# Nanobody substitutions against a bacterial RNA-binding S4 domain-containing protein

Target sequence, possibly one domain of the protein: MRLDVFLKASGVIKRRSLANELCDRGLVSVNGAKGKAGRVLKEGDIVDVKVGMYKYKLEVLSLPERKVNRLTEENFRILEKSVEKVDG

Starting nanobody (VHH): EVQLVESGGGLVQPGGSLRLSCTASGMISRIYSMGWYRQAPGNQRELAATINSSGNTYYADSVKGRFTISRDKNTVYLQMNSLKPEDTAVYYCHLIERIGRHRPPNYWGQGTQVTVSS

Co-folded model of the target and the binder:
Amino acid sequence: MRLDVFLKASGVIKRRSLANELCDRGLVSVNGAKGKAGRVLKEGDIVDVKVGMYKYKLEVLSLPERKVNRLTEENFRILEKSVEKVDG
Amino acid sequence: EVQLVESGGGLVQPGGSLRLSCTASGMISRIYSMGWYRQAPGNQRELAATINSSGNTYYADSVKGRFTISRDKNTVYLQMNSLKPEDTAVYYCHLIERIGRHRPPNYWGQGTQVTVSS
Repeated sequence: MRLDVFLKASGVIKRRSLANELCDRGLVSVNGAKGKAGRVLKEGDIVDVKVGMYKYKLEVLSLPERKVNRLTEENFRILEKSVEKVDG
Repeated sequence: EVQLVESGGGLVQPGGSLRLSCTASGMISRIYSMGWYRQAPGNQRELAATINSSGNTYYADSVKGRFTISRDKNTVYLQMNSLKPEDTAVYYCHLIERIGRHRPPNYWGQGTQVTVSS
């Protein structure tokens, strides 16, 4: 499953076009490396994404072989969600 | 088949501490992660803390700095400090096996009650 498809199907990013934009801007990483939108994810991958004031750390658990509209708790989990403070 | 046995829950005053433990038994091929989820009445079960096979730890924002997860072989521990009433929940041990399948087997304990009240 492509990174941009994963981000949309997880529900963390509302639109695939936004997922692509975040990848292009270096706001998405996979296992600590810049995440290209077309990168094929695998089980165990850690995806970090910054969108707005939020930072998410996602863990890929299981990916369906066929296209799906929405992933479930069997496919990924949110390890961390934090608000980035921008004071000063 | 894998069984998870939790212990260490109970009643504690605000500001107090508890240490949860969970031991996995049965036929376990390889542990991908062990961790703790919690569920307060009327809420969905949420991840509190998890530790993967490489020793990396992850915490819910609401418990960071107060909870510490650790693992020794098939036993996972959760040290809970500076407890607050909002930490009141049933805490469930969770284990994910790494077996090379698309949907790896995962297991849940029966839960242990943690109550933070004066």

The site combined target strand residues (Gly44, Lys57, Glu59, Val60, Arg77, Leu79, Glu80) with loop residues (Glu43, Leu61, Ser62, Leu63, Glu65, Glu73, Glu74). It was rich in glutamate, with some basic and hydrophobic side chains among the acids.

All structures and outcomes here were computed, and none was tested at the bench. Each mutant was made from and compared with the template, the best design up to that point. Numbering is sequential along each chain and follows no antibody scheme.

## Ser33Asn

The binder's Ser33, in CDR1, formed a hydrogen bond with target Arg77. The asparagine mutant came out far behind in the prediction, with no reliable placement on the target. An amide can also accept a hydrogen bond, but this longer side chain may not have fitted where the small hydroxyl did.

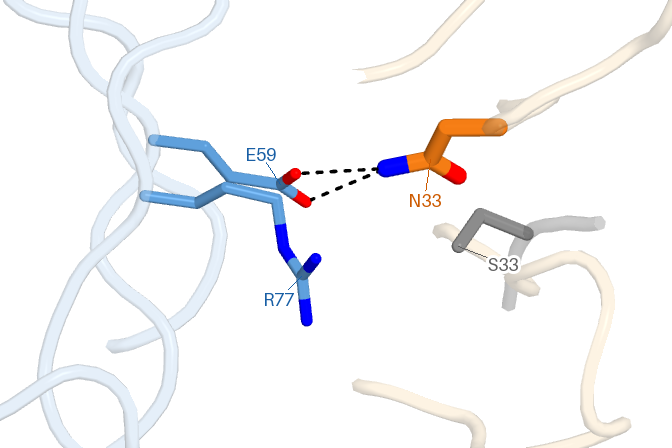
Ser33Asn near target Glu59 and Arg77, with the old side chain gray, the new one orange and target residues blue, as in all close-ups. In every panel, a dashed line is a polar contact in that particular model; some don't hold up in repeat predictions, and the text doesn't count them.

## Tyr58Leu

In CDR2, Tyr58 lay against target Lys57 and Leu79. Substituting leucine was predicted to diminish binding sharply, and the binding mode became uncertain. Leucine is hydrophobic too, but it probably could not cover the lysine's carbon chain and Leu79 as a flat ring could.

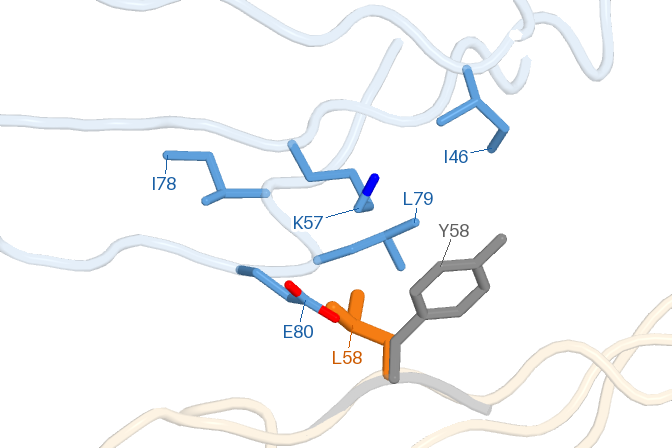
Tyr58Leu, overlaid on the template's pose, with target Ile46, Lys57, Ile78, Leu79 and Glu80.

## Ile96Ser

Ile96 of CDR3 made a hydrophobic contact with target Leu61. With serine there, the prediction put the mutant far behind and gave no dependable complex. A short polar side chain presumably left the leucine without a nonpolar partner.

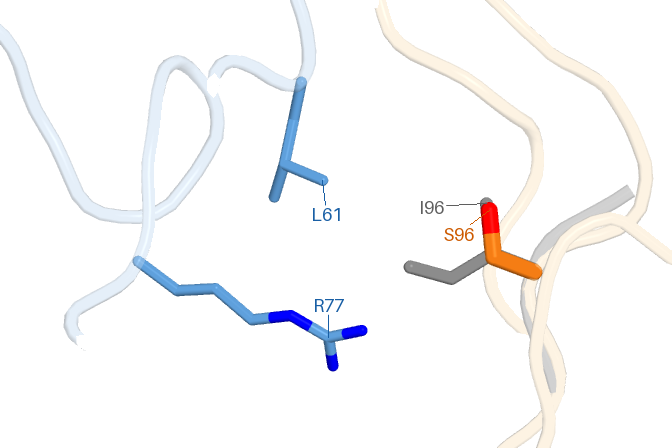
Ile96Ser, superposed on the template's pose, with target Leu61 and Arg77.

## Thr50Asn

Thr50, in CDR2, was another hydrogen-bond partner of target Arg77. Predicted binding fell steeply with asparagine, and no convincing arrangement emerged. As at binder position 33, polarity alone seemed insufficient, and the reach and shape of the side chain probably mattered.

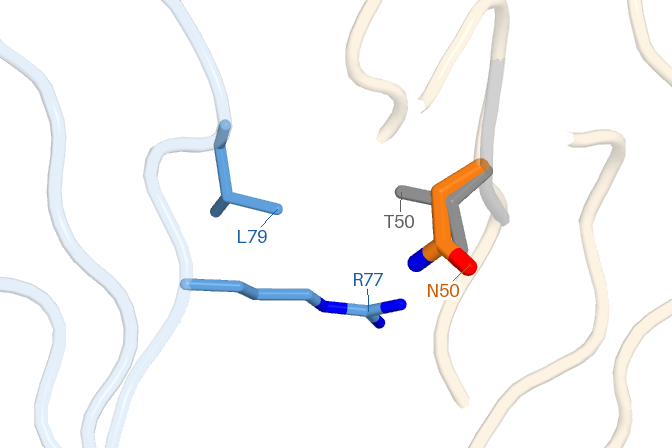
Thr50Asn, placed on the template's pose, with target Arg77 and Leu79.

## Ile96Val

This substitution shortened the binder's Ile96, which touched target Leu61, by one carbon. The mutant landed far behind in the prediction, its position on the target unresolved. Valine kept the branching and hydrophobicity, so this result and the serine one together suggested a need for isoleucine's full length.

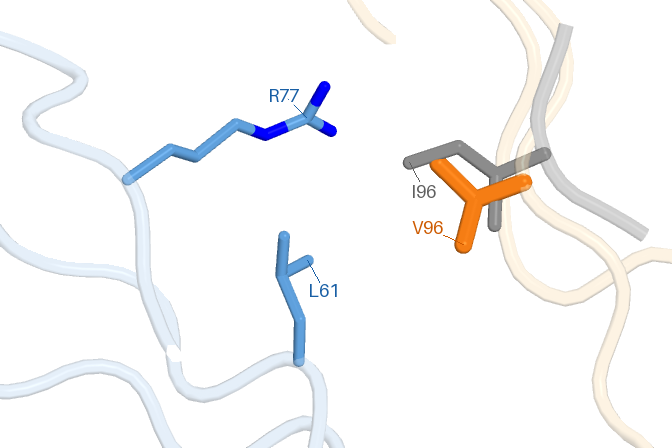
Ile96Val with target Leu61 and Arg77.

## Thr50Trp

Here the binder's Thr50, hydrogen-bonded to target Arg77, became tryptophan. A large drop in binding was predicted, and the complex could not be modelled with confidence. An indole can stack on arginine, but this one removed the hydroxyl and may have been too bulky for the space.

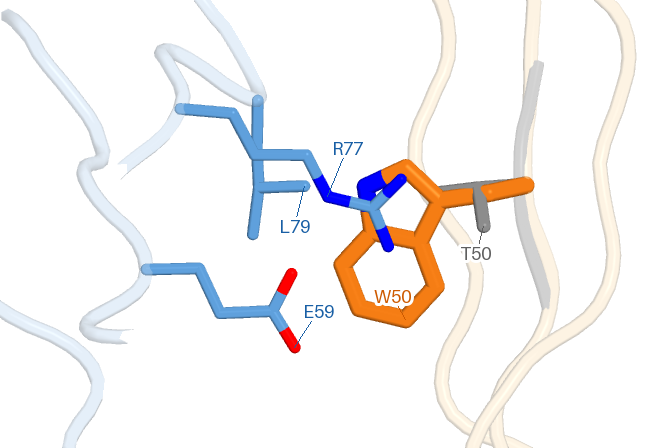
Thr50Trp, overlaid on the template's pose, with target Glu59, Arg77 and Leu79.

## Arg103Tyr

Arg103 in CDR3 rested against target Glu74 and formed a salt bridge with it. The tyrosine mutant came out behind in the prediction and lacked a trustworthy pose. Losing a positive charge beside an acidic loop was the likely cost.

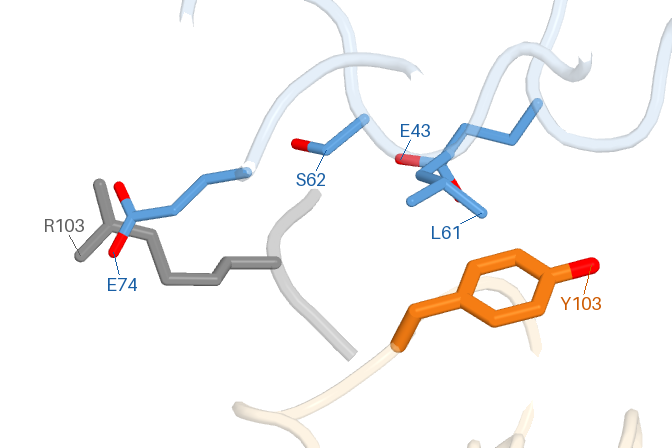
Arg103Tyr, superposed on the template's pose, with target Glu43, Leu61, Ser62 and Glu74.

## Asn106His

Asn106 of CDR3 had no consistent contact with the target. Histidine was predicted to boost binding, and this mutant became the template. The new ring only grazed target Leu61, too little to explain the gain.

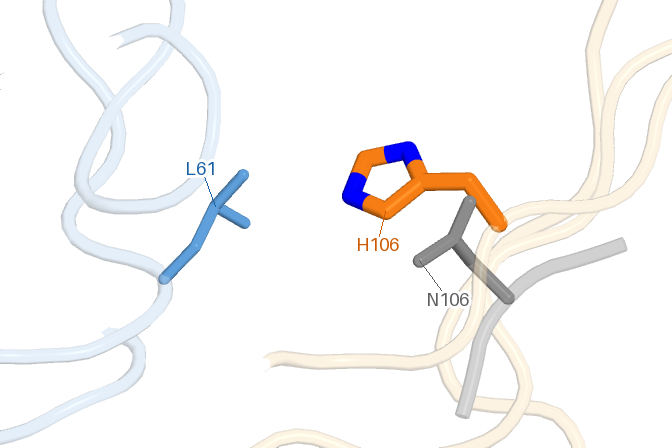
Asn106His with target Leu61.

## Asn52Tyr

In CDR2, Asn52 likewise made no lasting target contact. Replacing it with tyrosine put the mutant behind in the prediction, so the template kept asparagine.

Tyr52 leaned on target Glu59 and hydrogen-bonded to it. Meanwhile, target Glu80 gained a hydrogen bond from binder Tyr58 and lost its salt bridge with framework Lys64. These mixed changes did not clearly account for the decline.

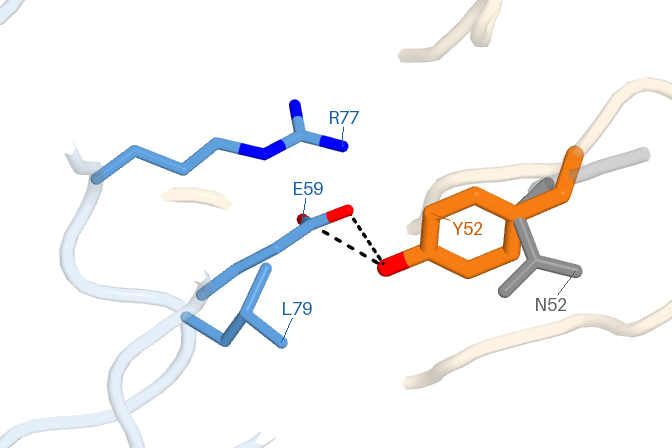
Asn52Tyr with target Glu59, Arg77 and Leu79.

## Ile99Tyr

Ile99 in CDR3 was in contact with target Glu43 and Leu61. Tyrosine was predicted to diminish binding greatly, leaving no well-defined docking. The larger ring may have crowded the target or disturbed the shape of CDR3.

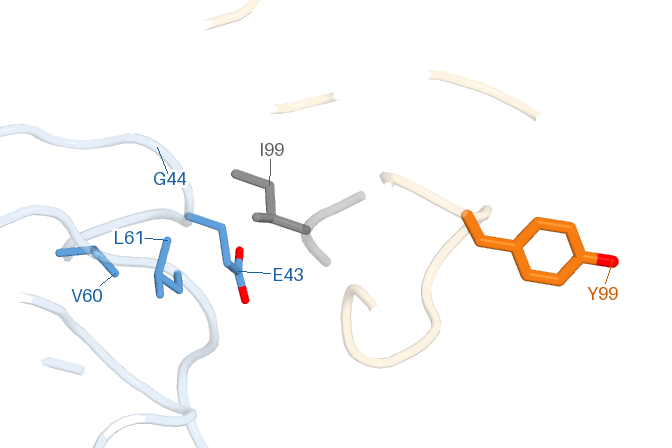
Ile99Tyr, placed on the template's pose, with target Glu43, Gly44, Val60 and Leu61.

## Pro104Arg

Pro104, also in CDR3, sat against target Leu61 and Ser62. The arginine mutant came out far ahead in the prediction and took over as the template.

Arg104 kept those contacts, formed a salt bridge with target Glu43 and hydrogen-bonded to the backbone of target Leu61. It also lay against target Glu74 and bonded to it through its own backbone, which in proline has no amide hydrogen to donate. Binder Tyr32 gained contacts with target Glu43 and Leu61 and a hydrogen bond to the Val60 backbone.

A long, positive side chain between acidic residues, together with the new backbone donor, probably drove the gain. It came despite the loss of two framework interactions: Tyr37 with target Arg77, and Lys64 with target Glu80.

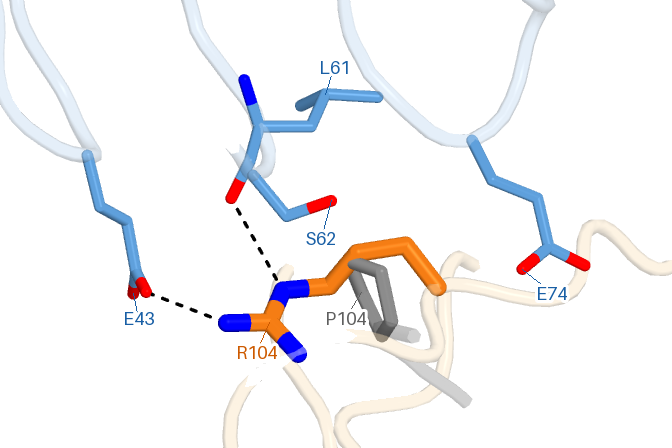
Pro104Arg with target Glu43, Leu61, Ser62 and Glu74.

## Thr50Tyr

In this template, the binder's Thr50 both touched target Arg77 and hydrogen-bonded to it. Tyrosine diminished predicted binding and was not kept.

The ring lay against target Arg77 and Leu79, but the hydrogen bond went to target Glu59 instead. Binder Tyr32 lost its packing against Glu59 and its bond to the target's Val60 backbone. With asparagine and tryptophan also behind, the position appeared to prefer a compact hydroxyl directed at Arg77.

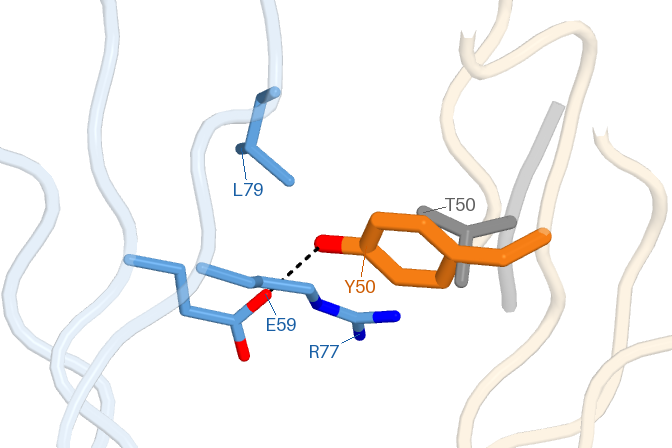
Thr50Tyr with target Glu59, Arg77 and Leu79.

## Tyr58Phe

The binder's Tyr58 now hydrogen-bonded to target Glu80 as well as covering Lys57 and Leu79. Phenylalanine came out about level in the prediction, and the template stayed as it was. Phe58 retained the packing without the hydrogen bond. Set beside the leucine mutant, this suggested that the ring mattered more than its hydroxyl.

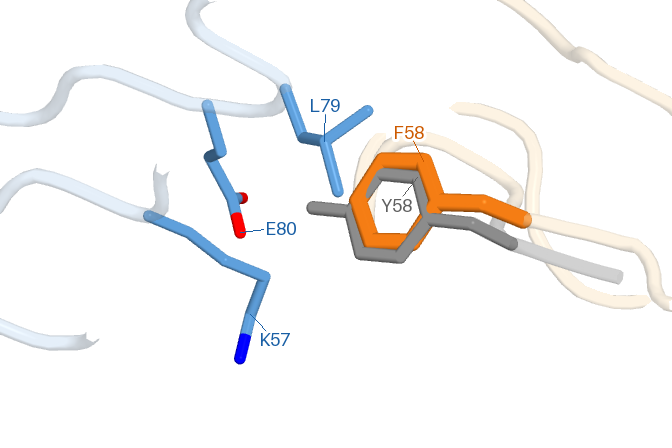
Tyr58Phe with target Lys57, Leu79 and Glu80.

## Pro105His

Pro105 of CDR3 only brushed target Glu74. The prediction placed the histidine mutant behind the template.

His105 found no stable partner, and two hydrogen bonds disappeared: binder Tyr32 to the target's Val60 backbone, and the binder's Arg104 backbone to target Glu74. Proline's rigidity may have held the loop in a shape that let its neighbour engage.

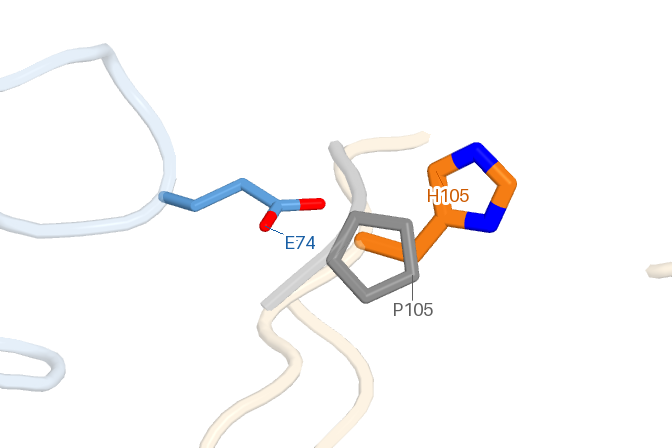
Pro105His with target Glu74.

## Tyr32Trp

Tyr32 in CDR1 touched target Glu43, Glu59 and Leu61, with hydrogen bonds to Glu59 and the Val60 backbone. A boost in binding was predicted for tryptophan, which was carried into the template.

Trp32 gave up the Val60 bond but kept the other interactions and extended over target Gly44. Glycine leaves the backbone exposed for a flat ring to lie on, so the broader indole may have fitted more closely.

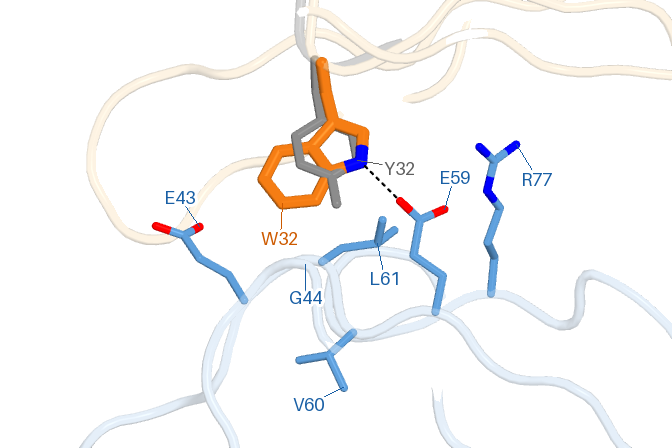
Tyr32Trp with target Glu43, Gly44, Glu59, Val60, Leu61 and Arg77.

## Asn52Tyr

The binder's Asn52 still had no persistent target contact, and tyrosine was tried again, now alongside Arg104 and Trp32. This time the mutant came out ahead in the prediction and became the template.

As before, Tyr52 rested on target Glu59 and hydrogen-bonded to it, so its own contacts did not explain the reversal. The intervening substitutions may have settled the interface in a way that suited the ring, though neither could be singled out.

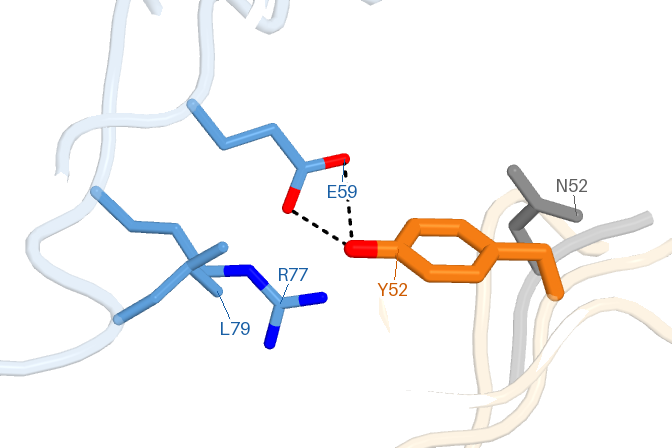
Asn52Tyr with target Glu59, Arg77 and Leu79.

## Ile99Val

By this stage, the binder's Ile99 no longer touched the target consistently. Valine left predicted binding essentially unchanged and was not adopted. It made no regular contact either. Trimming this side chain seemed harmless here, whereas enlarging it in an earlier template had been costly.

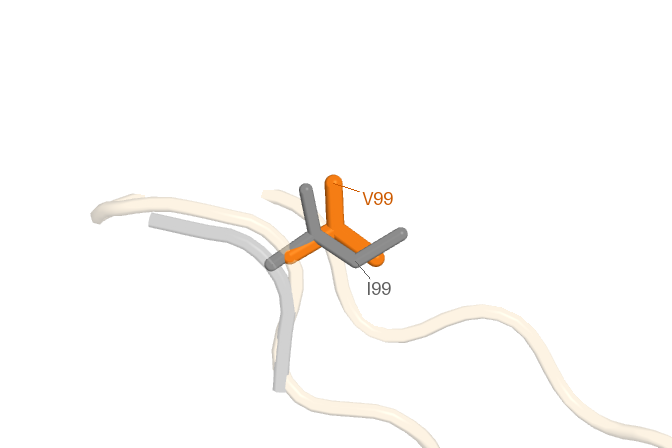
Ile99Val, with no target residue close enough to be drawn.

## Trp32His

The binder's Trp32 lay over target Glu43, Gly44 and Leu61 and hydrogen-bonded to Glu59. The histidine mutant finished roughly even in the prediction, so tryptophan remained.

His32 kept only the Glu59 hydrogen bond, which both rings can donate from a nitrogen. That the packing could go at no clear cost cast doubt on ring size as the reason tryptophan had outdone tyrosine.

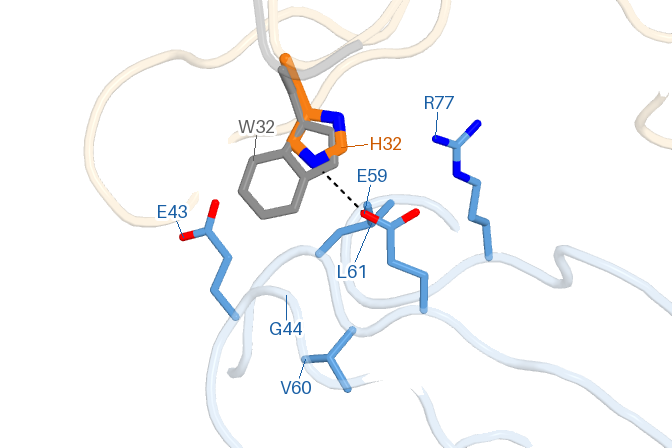
Trp32His with target Glu43, Gly44, Glu59, Val60, Leu61 and Arg77.

## The final design

The best design carried Tyr32Trp, Asn52Tyr, Pro104Arg and Asn106His. It came out far ahead of the starting nanobody in the prediction, with a confidently modelled interface.

Final sequence: EVQLVESGGGLVQPGGSLRLSCTASGMISRIWSMGWYRQAPGNQRELAATIYSSGNTYYADSVKGRFTISRDKNTVYLQMNSLKPEDTAVYYCHLIERIGRHRRPHYWGQGTQVTVSS

In this complex, binder Tyr37 again hydrogen-bonded to target Arg77, and binder His106 lay against target Glu73 and bonded to its backbone. Framework Asp61 sat near target Glu80, a possible repulsion that no mutant addressed.

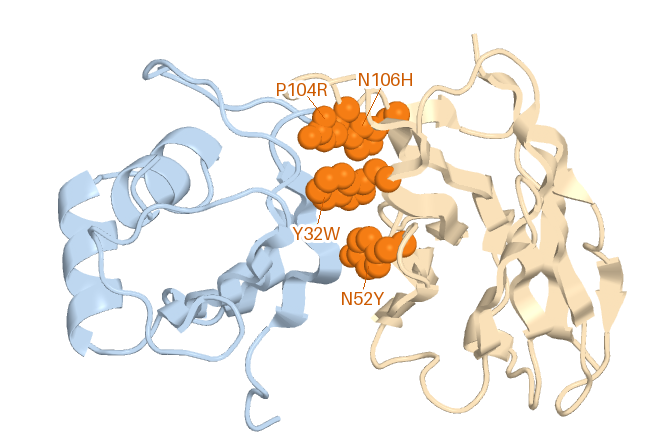
The whole final complex, with the target pale blue, the binder pale orange and the side chains that differ from the start as orange spheres.

## What this target wants from a binder

Along the target's acidic loops, the predictions favored a positively charged CDR3. Binder Arg104, the largest single gain, paired with target Glu43, and Arg103 paired with Glu74. Arg98 and Arg101 bridged to target Glu43 and Glu65, and the binder's His102 backbone bonded to target Ser62, though those three positions were never varied. Proline was preferred to histidine at binder position 105, and histidine to asparagine at 106.

On the strands, the predictions favored small hydroxyls at binder positions 33 and 50 for target Arg77, and an aromatic ring at 58 over target Lys57 and Leu79. Target Leu61 was best served by isoleucine at binder position 96. Target Glu59 suited a hydrogen-bond donor at binder position 32, either tryptophan or histidine, and tyrosine at 52 only in the later template.

The predictions argued against larger side chains at binder positions 33, 50 and 99, smaller ones at 96, and losing the ring at 58 or the charge at 103. Extra contacts alone did not assure a better prediction, and a substitution's value could depend on the template that received it.